Biochemist: How does an antibody grip a patch crowded with carboxylates, yet interrupted by basic and hydrophobic side chains? The target is a CdiI immunity protein domain-containing protein from Sphingobacteriaceae.

Its sequence is: MITIFYEHGNIDVSIWTDRLGALFLKYRTVEEAEAEFPRLVDDKKTAEGKVAIDEYIDGLEQFVKNWYEDRCDKYEFDTDQ

The starting antibody Fv is: VH: QVQLQQSDAELVKPGASVKISCKASGYTFTTDTMHWAKQKPEQGLEWIGYIMPLFDDTKYNEKFKGKATLTADKSSSTAYMQLNSLTSEDSAVYFCKRTGGPHWGQGTTLTVSS VL: DIQMTQSPASLSVSVGETVTITCRASENIDGYLAWYQQKQGKSPQLLVYAASNLADGVPSRFSGSGSGTQYSLKINSLQSEDFGSYYCQHNYELPFTFGGGTRLEIK

Predicted starting complex, target first:
């Protein structure tokens, strides 16, 4: 379960959640009104600050892309979309 | 009420180690990251690193790798910073600070003197 | 590392004046910036987060602004309790560096 903690007025949280939703990943968000650092917590990993969160989601996107490409090559449209 | 209570001032000799504590209350300690900062008298604040107590996940400013070690005790809701191989350059006030709100510890003064 | 250049280093001003303190980041930080006030012998206190959001309980005479690499803290109608030191800090990427500070002295 991915949880994003974010400060009030953070404009990147909707971008991060859209990216996670596009990967069909479960997530939740928690607003901490006067938090000074956004953070993402996933299993035993913490990413704090914008760049670390962006890079974590970049990695998830690459992993999912590699997974679909590998399975598509092997089973050619055998998996549901 | 959120509180971060730091350990008392320390006077230590060069080459020694010290362990500064930050006891948290009034919030969920384990899922909130704890940051540490250094402040020397004549100049500014330096960010040292943070710990996520639930997993002992740590990140350090490269400048403080090998100097500082961050740990946490979940059962006592206490974060710790150990400083090793102390020199006069380590004499400063050290603060803990949580991420999930605007709360800072009161500071711990470290004096390294021969 | 992103360097935060804070100016001025010190100011001597009278009650009732308006003060502007600036921070310049060496790289874009997309509004991931906080401002702190620190009274002598005390811990820093949050004034502004996310460049422009006032922390709870902070008087409306304080305001933060800026984007990209340029950020400002403005204090309108300075009060005697506003003297002390002010710091910016970015929270864009590790390490989360501070500005060098601004010492605000009341005449």
């Amino acid at each position: 379960m991915i949880t994003i903690f974010y400060e009030h007025g953070n404009i990147d949280v909707s971008i991060w959640t859209d990216r996670l939703g596009a990967l069909f990943l479960k997530y939740r968000t928690v607003e901490e009104a006067e938090a000074e650092f956004p953070r993402l917590v996933d299993d035993k990993k913490t990413a704090e600050g914008k760049v670390a969160i962006d890079e974590y989601i970049d990695g998830l996107e690459q992993f999912v892309k590699n997974w679909y490409e590998d399975r598509c090559d092997k089973y050619e449209f055998d998996t549901d979309q | 009420q959120v509180q971060l209570q730091q350990s008392d001032a320390e006077l230590v000799k060069p080459g020694a180690s010290v362990k500064i504590s930050c006891k948290a209350s009034g919030y969920t300690f384990t899922t909130d990251t704890m940051h540490w900062a250094k402040q020397k008298p004549e100049q500014g604040l330096e960010w040292i690193g943070y710990i996520m107590p639930l997993f002992d996940d740590t990140k350090y400013n490269e400048k403080f790798k090998g100097k500082a070690t961050l740990t946490a005790d979940k059962s006592s809701s206490t974060a710790y910073m150990q400083l090793n191989s102390l020199t006069s350059e380590d004499s400063a006030v050290y603060f803990c600070k949580r991420t999930g709100g605007p709360h800072w510890g009161q500071g711990t003064t470290l004096t390294v003197s021969s | 590392d992103i360097q935060m250049t804070q100016s001025p280093a010190s100011l001597s001003v009278s009650v009732g004046e308006t003060v502007t303190i600036t921070c310049r980041a060496s790289e874009n930080i997309d509004g991931y910036l906080a401002w702190y006030q620190q009274k002598q012998g005390k811990s820093p206190q949050l004034l502004v987060y996310a460049a422009s959001n006032l922390a709870d309980g902070v008087p409306s005479r304080f305001s933060g602004s800026g984007s990209g690499t340029q950020y400002s803290l403005k204090i309108n109608s300075l009060q005697s309790e506003d003297f002390g030191s002010y710091y910016c800090q970015h929270n864009y990427e590790l390490p989360f560096t501070f500005g060098g500070g601004t010492r605000l002295e009341i005449k």

Structural biologist: It must accommodate the target's Glu34, Glu36 and Glu48 while covering Phe37, Val41 and Val51. Every structure and binding effect here comes from computation, with no experimental measurement. Numbering is sequential along each chain, rather than by an antibody scheme. Each step mutates the reference, meaning the best design so far.

Biochemist: What does VL Gly31Asn in CDR-L1 do?

Structural biologist: Computed binding goes up, making this the reference. Neither residue touches the target steadily. Elsewhere, VL Tyr49 shifts from target Glu34 to Glu36, and VH His35 and Thr99 each lose a contact. None of that clearly explains the gain.

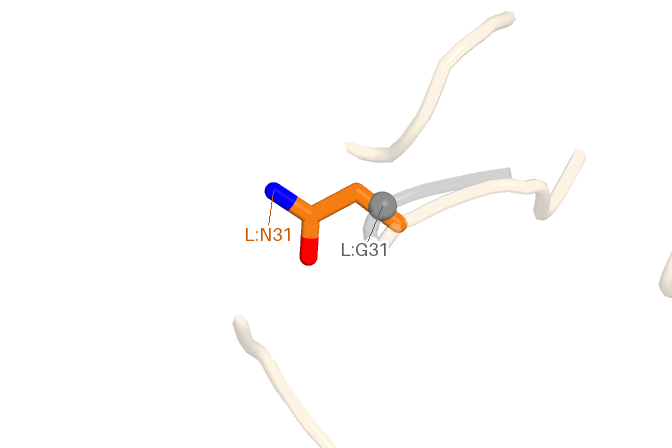
VL Gly31Asn has no target residue near enough to draw; close-ups show old side chains gray, new ones orange and target residues blue. In every panel, a dashed line is a polar contact in that particular model; the discussion ignores those that don't recur across predictions.

Biochemist: And VH Pro102Arg, in CDR-H3?

Structural biologist: It is strongly disfavored by the calculation. The proline rests against target Glu34. Arginine might seem to suit that acid, but the mutant has no reliable pose to interpret.

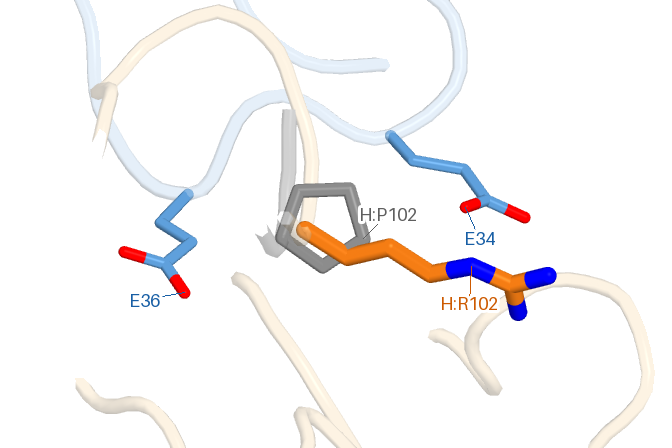
VH Pro102Arg is shown with target Glu34 and Glu36.

Biochemist: What about VH Pro102His?

Structural biologist: That scores far below the reference. Histidine replaces the compact ring touching target Glu34, and the model cannot place the complex with confidence.

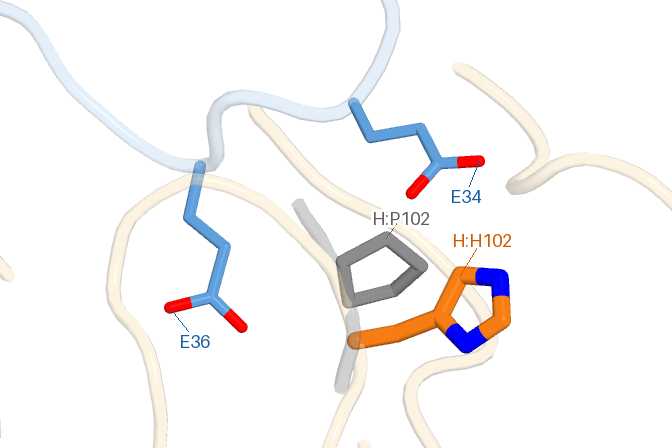
VH Pro102His appears beside target Glu34 and Glu36.

Biochemist: How does VL Tyr92Arg fare in CDR-L3?

Structural biologist: Computed binding drops sharply. The tyrosine lies against target Lys50 and Val51, and its backbone hydrogen-bonds to theirs. Arginine gives no dependable pose; a positive charge near that lysine may contribute.

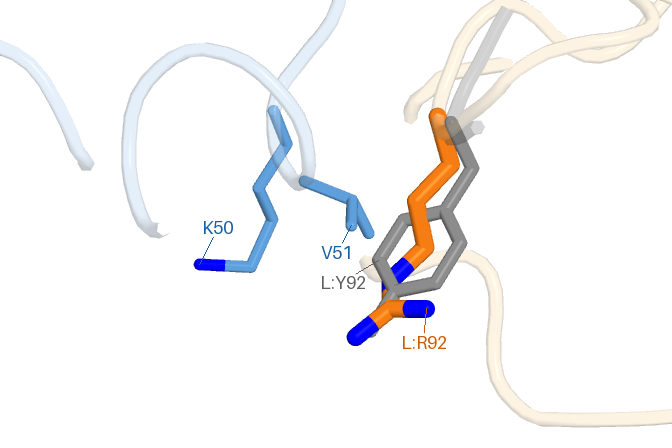
VL Tyr92Arg is drawn with target Lys50 and Val51.

Biochemist: And VL Tyr92His?

Structural biologist: It is inferior by the score, though less severely. The pose is again uncertain, so I can only suggest that the smaller, more polar ring covers target Lys50 and Val51 less well.

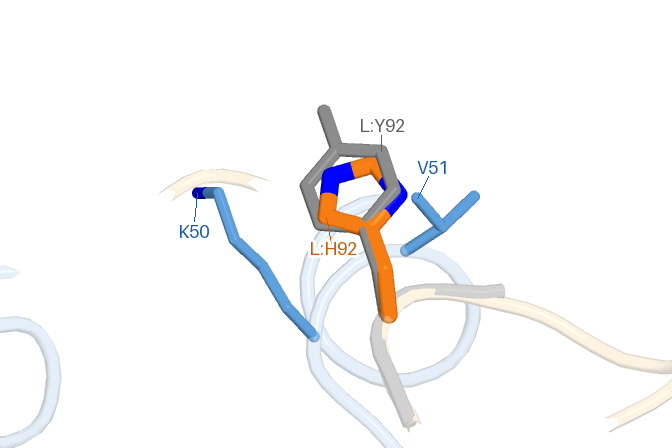
VL Tyr92His is seen alongside target Lys50 and Val51.

Biochemist: What happens with VH His103Tyr in CDR-H3?

Structural biologist: The calculation disfavors it heavily. The histidine only grazes target Glu34, and tyrosine yields no trustworthy pose. So slight a contact does not explain so large a loss.

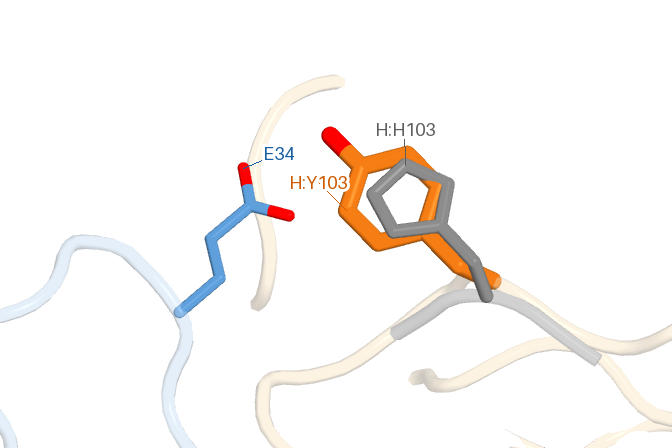
VH His103Tyr is shown with target Glu34.

Biochemist: VL Phe96Tyr adds a hydroxyl in CDR-L3. What follows?

Structural biologist: It scores far below the reference. The phenylalanine sits against target Phe37 and Glu48. A hydroxyl there may lack room or a hydrogen-bond partner, but without a settled mutant pose that remains an inference.

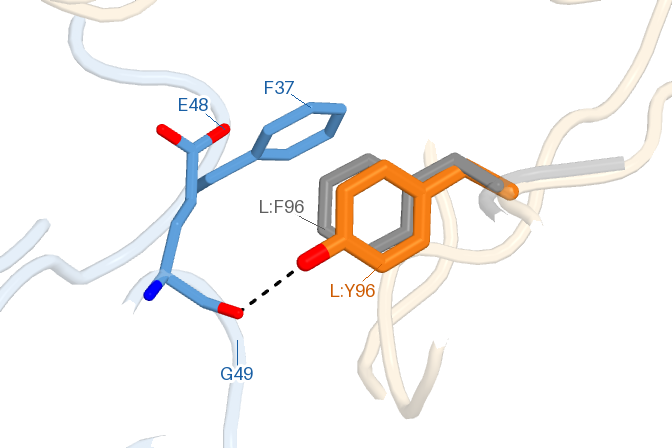
VL Phe96Tyr appears with target Phe37, Glu48 and Gly49.

Biochemist: What does VH Pro102Thr give?

Structural biologist: A steep fall in computed binding, with no credible pose. Small, polar and positively charged replacements all fare badly beside target Glu34 in this reference, so size alone seems an unlikely cause.

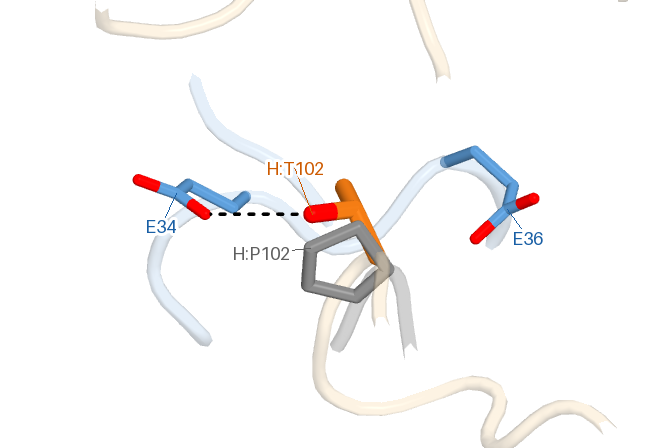
VH Pro102Thr is drawn beside target Glu34 and Glu36.

Biochemist: And VH Asp32Glu in CDR-H1?

Structural biologist: It is disfavored by the calculation. The aspartate already lies near a like charge, target Glu32. A longer acid could increase the repulsion, though the pose is too uncertain to tell. The reference still carries only VL Gly31Asn.

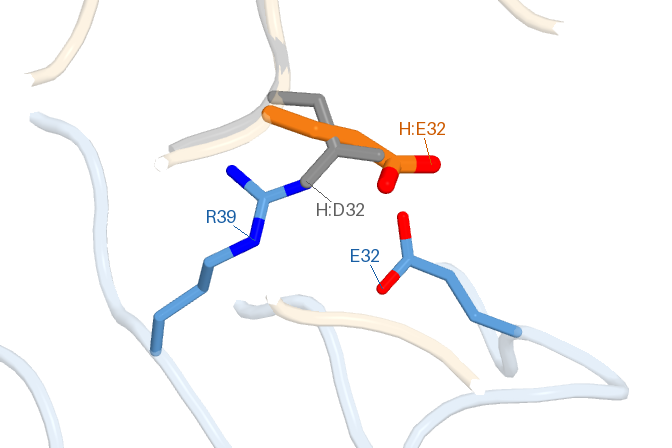
VH Asp32Glu is shown with target Glu32 and Arg39.

Biochemist: How about VL Asn53Arg in CDR-L2?

Structural biologist: It is superior by the score and joins the reference. Asparagine hydrogen-bonds to the backbone of target His8, whereas arginine lies against Gly9 in the same loop. Its reach, and its positive charge facing an acidic protein, plausibly help.

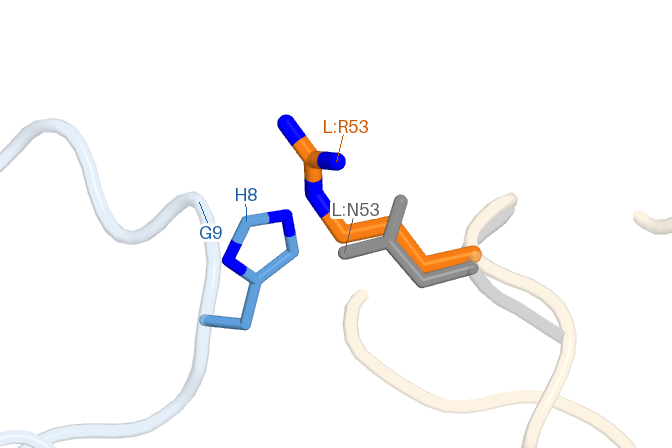
VL Asn53Arg appears with target His8 and Gly9.

Biochemist: What does VL Tyr92Asn do?

Structural biologist: Computed binding goes down. The backbone hydrogen bonds to target Lys50 and Val51 survive, but the packing against both disappears. VL Asp30 gains a salt bridge to target Lys50, while VH Thr99 loses contact with target Arg39. With the arginine and histidine results, this suggests that the large aromatic face matters.

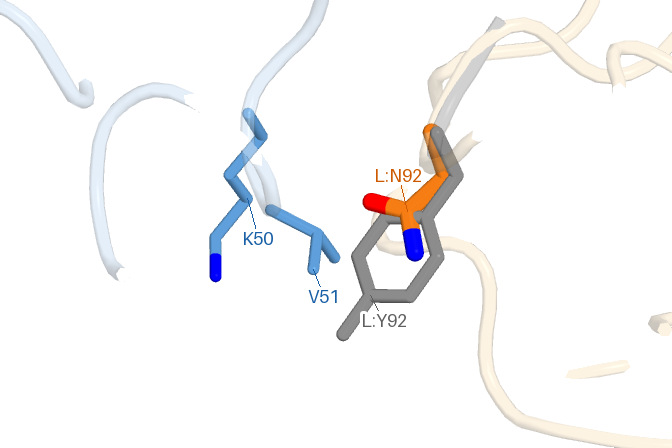
VL Tyr92Asn is drawn with target Lys50 and Val51.

Biochemist: And VH Phe29Ser, in CDR-H1?

Structural biologist: The calculation favors it, so it is carried forward. Neither side chain makes a lasting target contact. VH Thr31 now meets target Phe5 and VL Arg53 hydrogen-bonds to the target's His8 backbone, while VH Thr99 loses its hydrogen bond to target Glu48. The benefit looks indirect, perhaps through a shift of the loop.

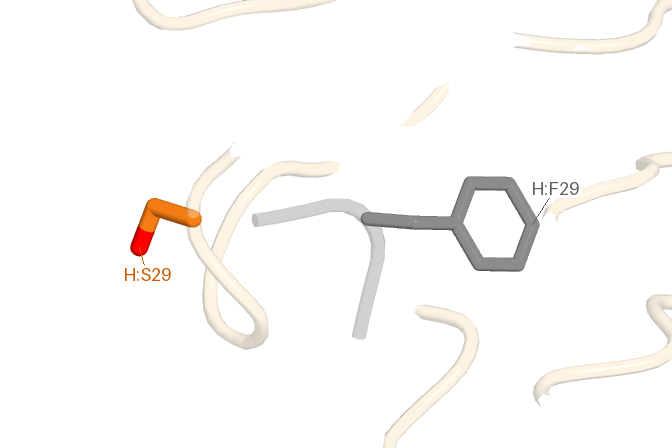
VH Phe29Ser is shown with the old binder laid onto the new pose and no target residue near enough to draw.

Biochemist: What comes of VL Leu94Ile in CDR-L3?

Structural biologist: It is markedly inferior by the score. Both isomers just brush target Glu48, and VL Leu46 loses its packing on target Glu36. Branching nearer the backbone might disturb the loop, but the contacts hardly account for the drop.

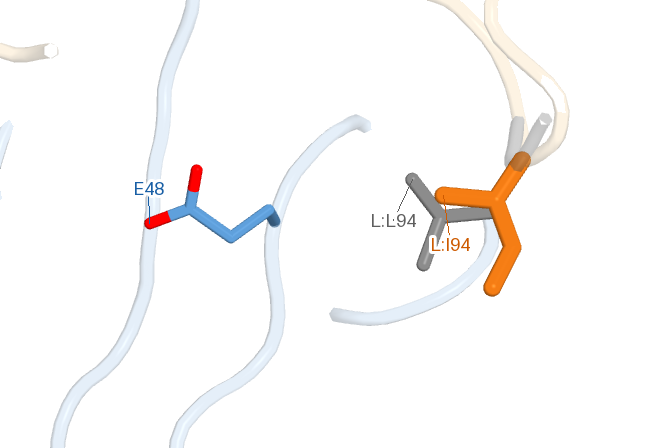
VL Leu94Ile appears beside target Glu48.

Biochemist: And VL Asn91Leu, in the same loop?

Structural biologist: It scores about level with the reference, which stays. Leucine keeps the contact with target Phe37 and adds Glu36. VH Thr31 and His35 also gain packing, but VH Phe55 leaves target Asp43 and hydrogen bonds to the target's Thr46 side chain are lost. These changes may cancel.

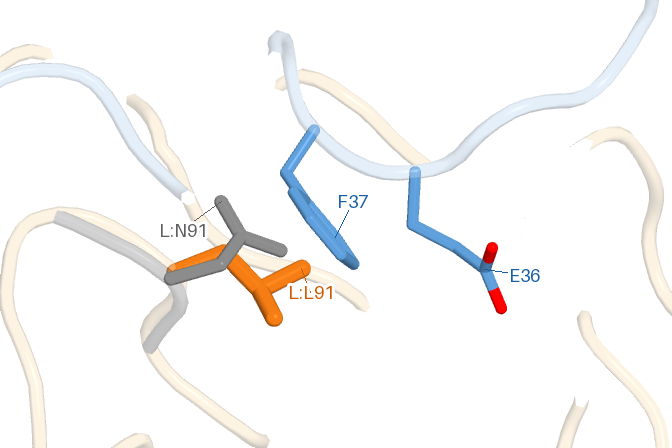
VL Asn91Leu is drawn with target Glu36 and Phe37.

Biochemist: What about VL Arg53Gln?

Structural biologist: Computed binding falls, so arginine remains. It packs against target His8 and Gly9 and hydrogen-bonds to the His8 backbone, while glutamine merely skims His8. VL Asp56 no longer sits near target Glu34, but any eased repulsion seems insufficient. Both neutral amides at position 53 thus trail arginine.

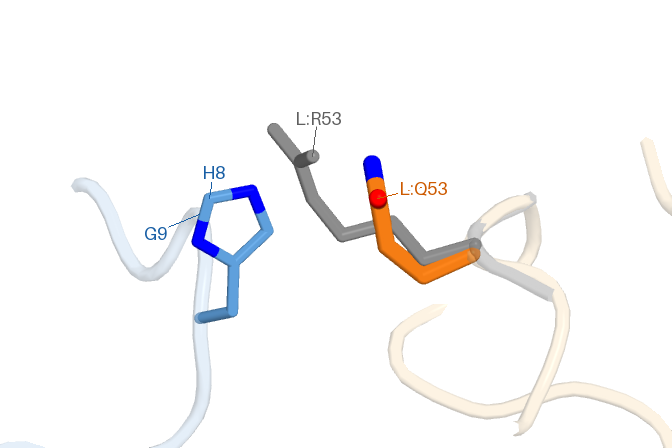
VL Arg53Gln is shown with target His8 and Gly9.

Biochemist: How does VL Asn91His compare?

Structural biologist: It scores above the reference and replaces it. Histidine extends asparagine's contact with target Phe37 to include Glu36, with other contacts unchanged. Leucine reaches both too, so the advantage may lie in a flat, polar ring that suits aromatic and acidic neighbors alike.

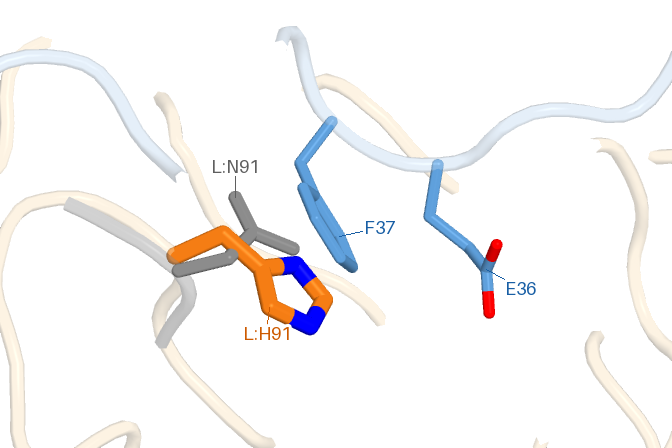
VL Asn91His appears with target Glu36 and Phe37.

Biochemist: What does VH Pro102Arg do in this reference?

Structural biologist: Computed binding is essentially unchanged, and proline stays. Arginine lies against target Glu34 as proline does, without a salt bridge. VL Tyr36 gains packing on target Glu36, while VL His91, VL Tyr49 and VH Phe55 each lose a contact. The earlier penalty therefore appears to depend on the rest of the antibody.

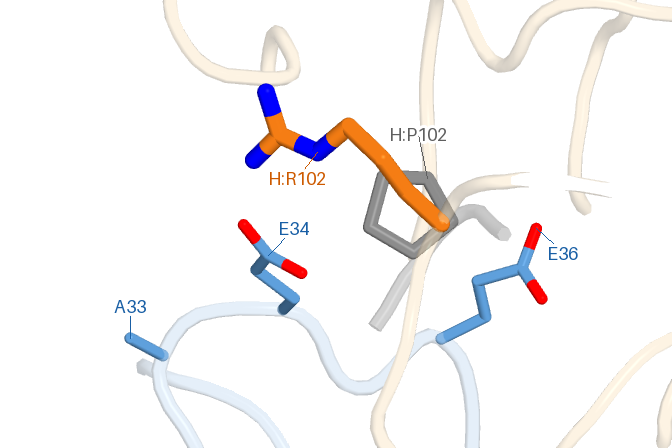
VH Pro102Arg is drawn with target Ala33, Glu34 and Glu36.

Biochemist: And VH Met52Leu in CDR-H2?

Structural biologist: The calculation has no clear preference, so methionine is kept. It spans target Val41 and Thr46, whereas the shorter leucine reaches only Thr46. VH Phe55 also leaves target Val41. Around target Thr46, side-chain hydrogen bonds give way to a backbone bond from VH Tyr50 and extra packing, which may compensate.

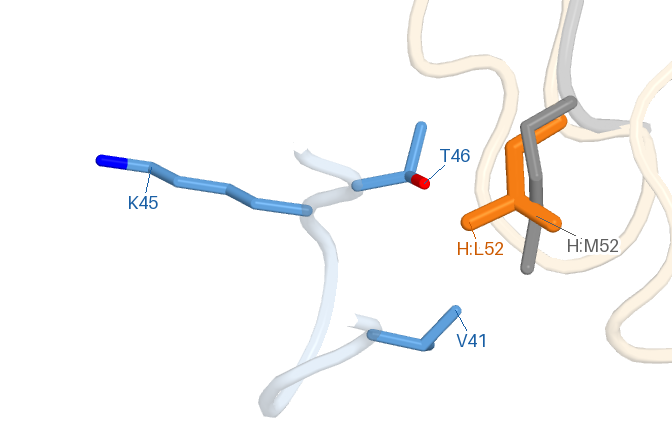
VH Met52Leu is shown with target Val41, Lys45 and Thr46.

Biochemist: Which design comes out best overall?

Structural biologist: The one combining VH Phe29Ser with VL Gly31Asn, Asn53Arg and Asn91His. It scores far above the start, and its interface is confidently predicted.

Its sequence is: VH: QVQLQQSDAELVKPGASVKISCKASGYTSTTDTMHWAKQKPEQGLEWIGYIMPLFDDTKYNEKFKGKATLTADKSSSTAYMQLNSLTSEDSAVYFCKRTGGPHWGQGTTLTVSS VL: DIQMTQSPASLSVSVGETVTITCRASENIDNYLAWYQQKQGKSPQLLVYAASRLADGVPSRFSGSGSGTQYSLKINSLQSEDFGSYYCQHHYELPFTFGGGTRLEIK

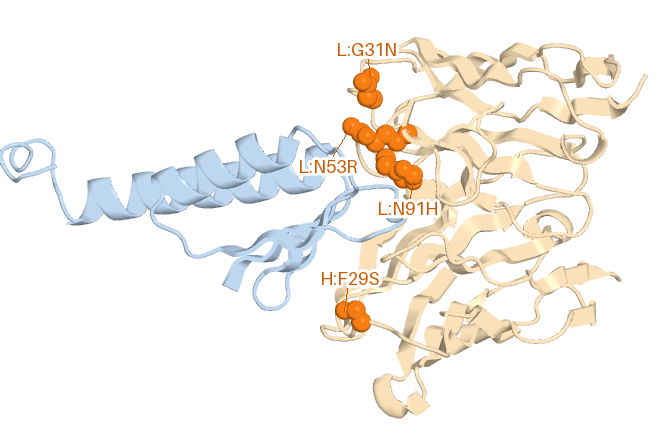
The whole final complex shows the target in pale blue, the binder in pale orange and side chains that differ from the start as orange spheres.

Biochemist: So what does this target want from a binder?

Structural biologist: The predictions favor polar partners for its central acids: VH Lys97 and VL Tyr36 for target Glu36, and VH Thr33 and His35 for target Glu48. VH Asp32 pairs with target Arg39, VL Tyr32 hydrogen-bonds to target Asn10 and Asp12, and VH Met52 and Phe55 cover target Val41. Most of those roles rest on modelled contacts alone.

The mutations point to tyrosine at VL 92 over target Lys50 and Val51, phenylalanine at VL 96 and histidine at VL 91 around target Phe37, and a long cation at VL 53 along the target's His8 loop. Away from direct contact, asparagine at VL 31 and serine at VH 29 are favored.

The predictions argue against a hydroxyl on VL Phe96, isoleucine at VL 94, a longer acid at VH 32 and tyrosine at VH 103. Nothing tried beats proline at VH 102, so a nearby carboxylate alone is no assurance that arginine will raise computed binding.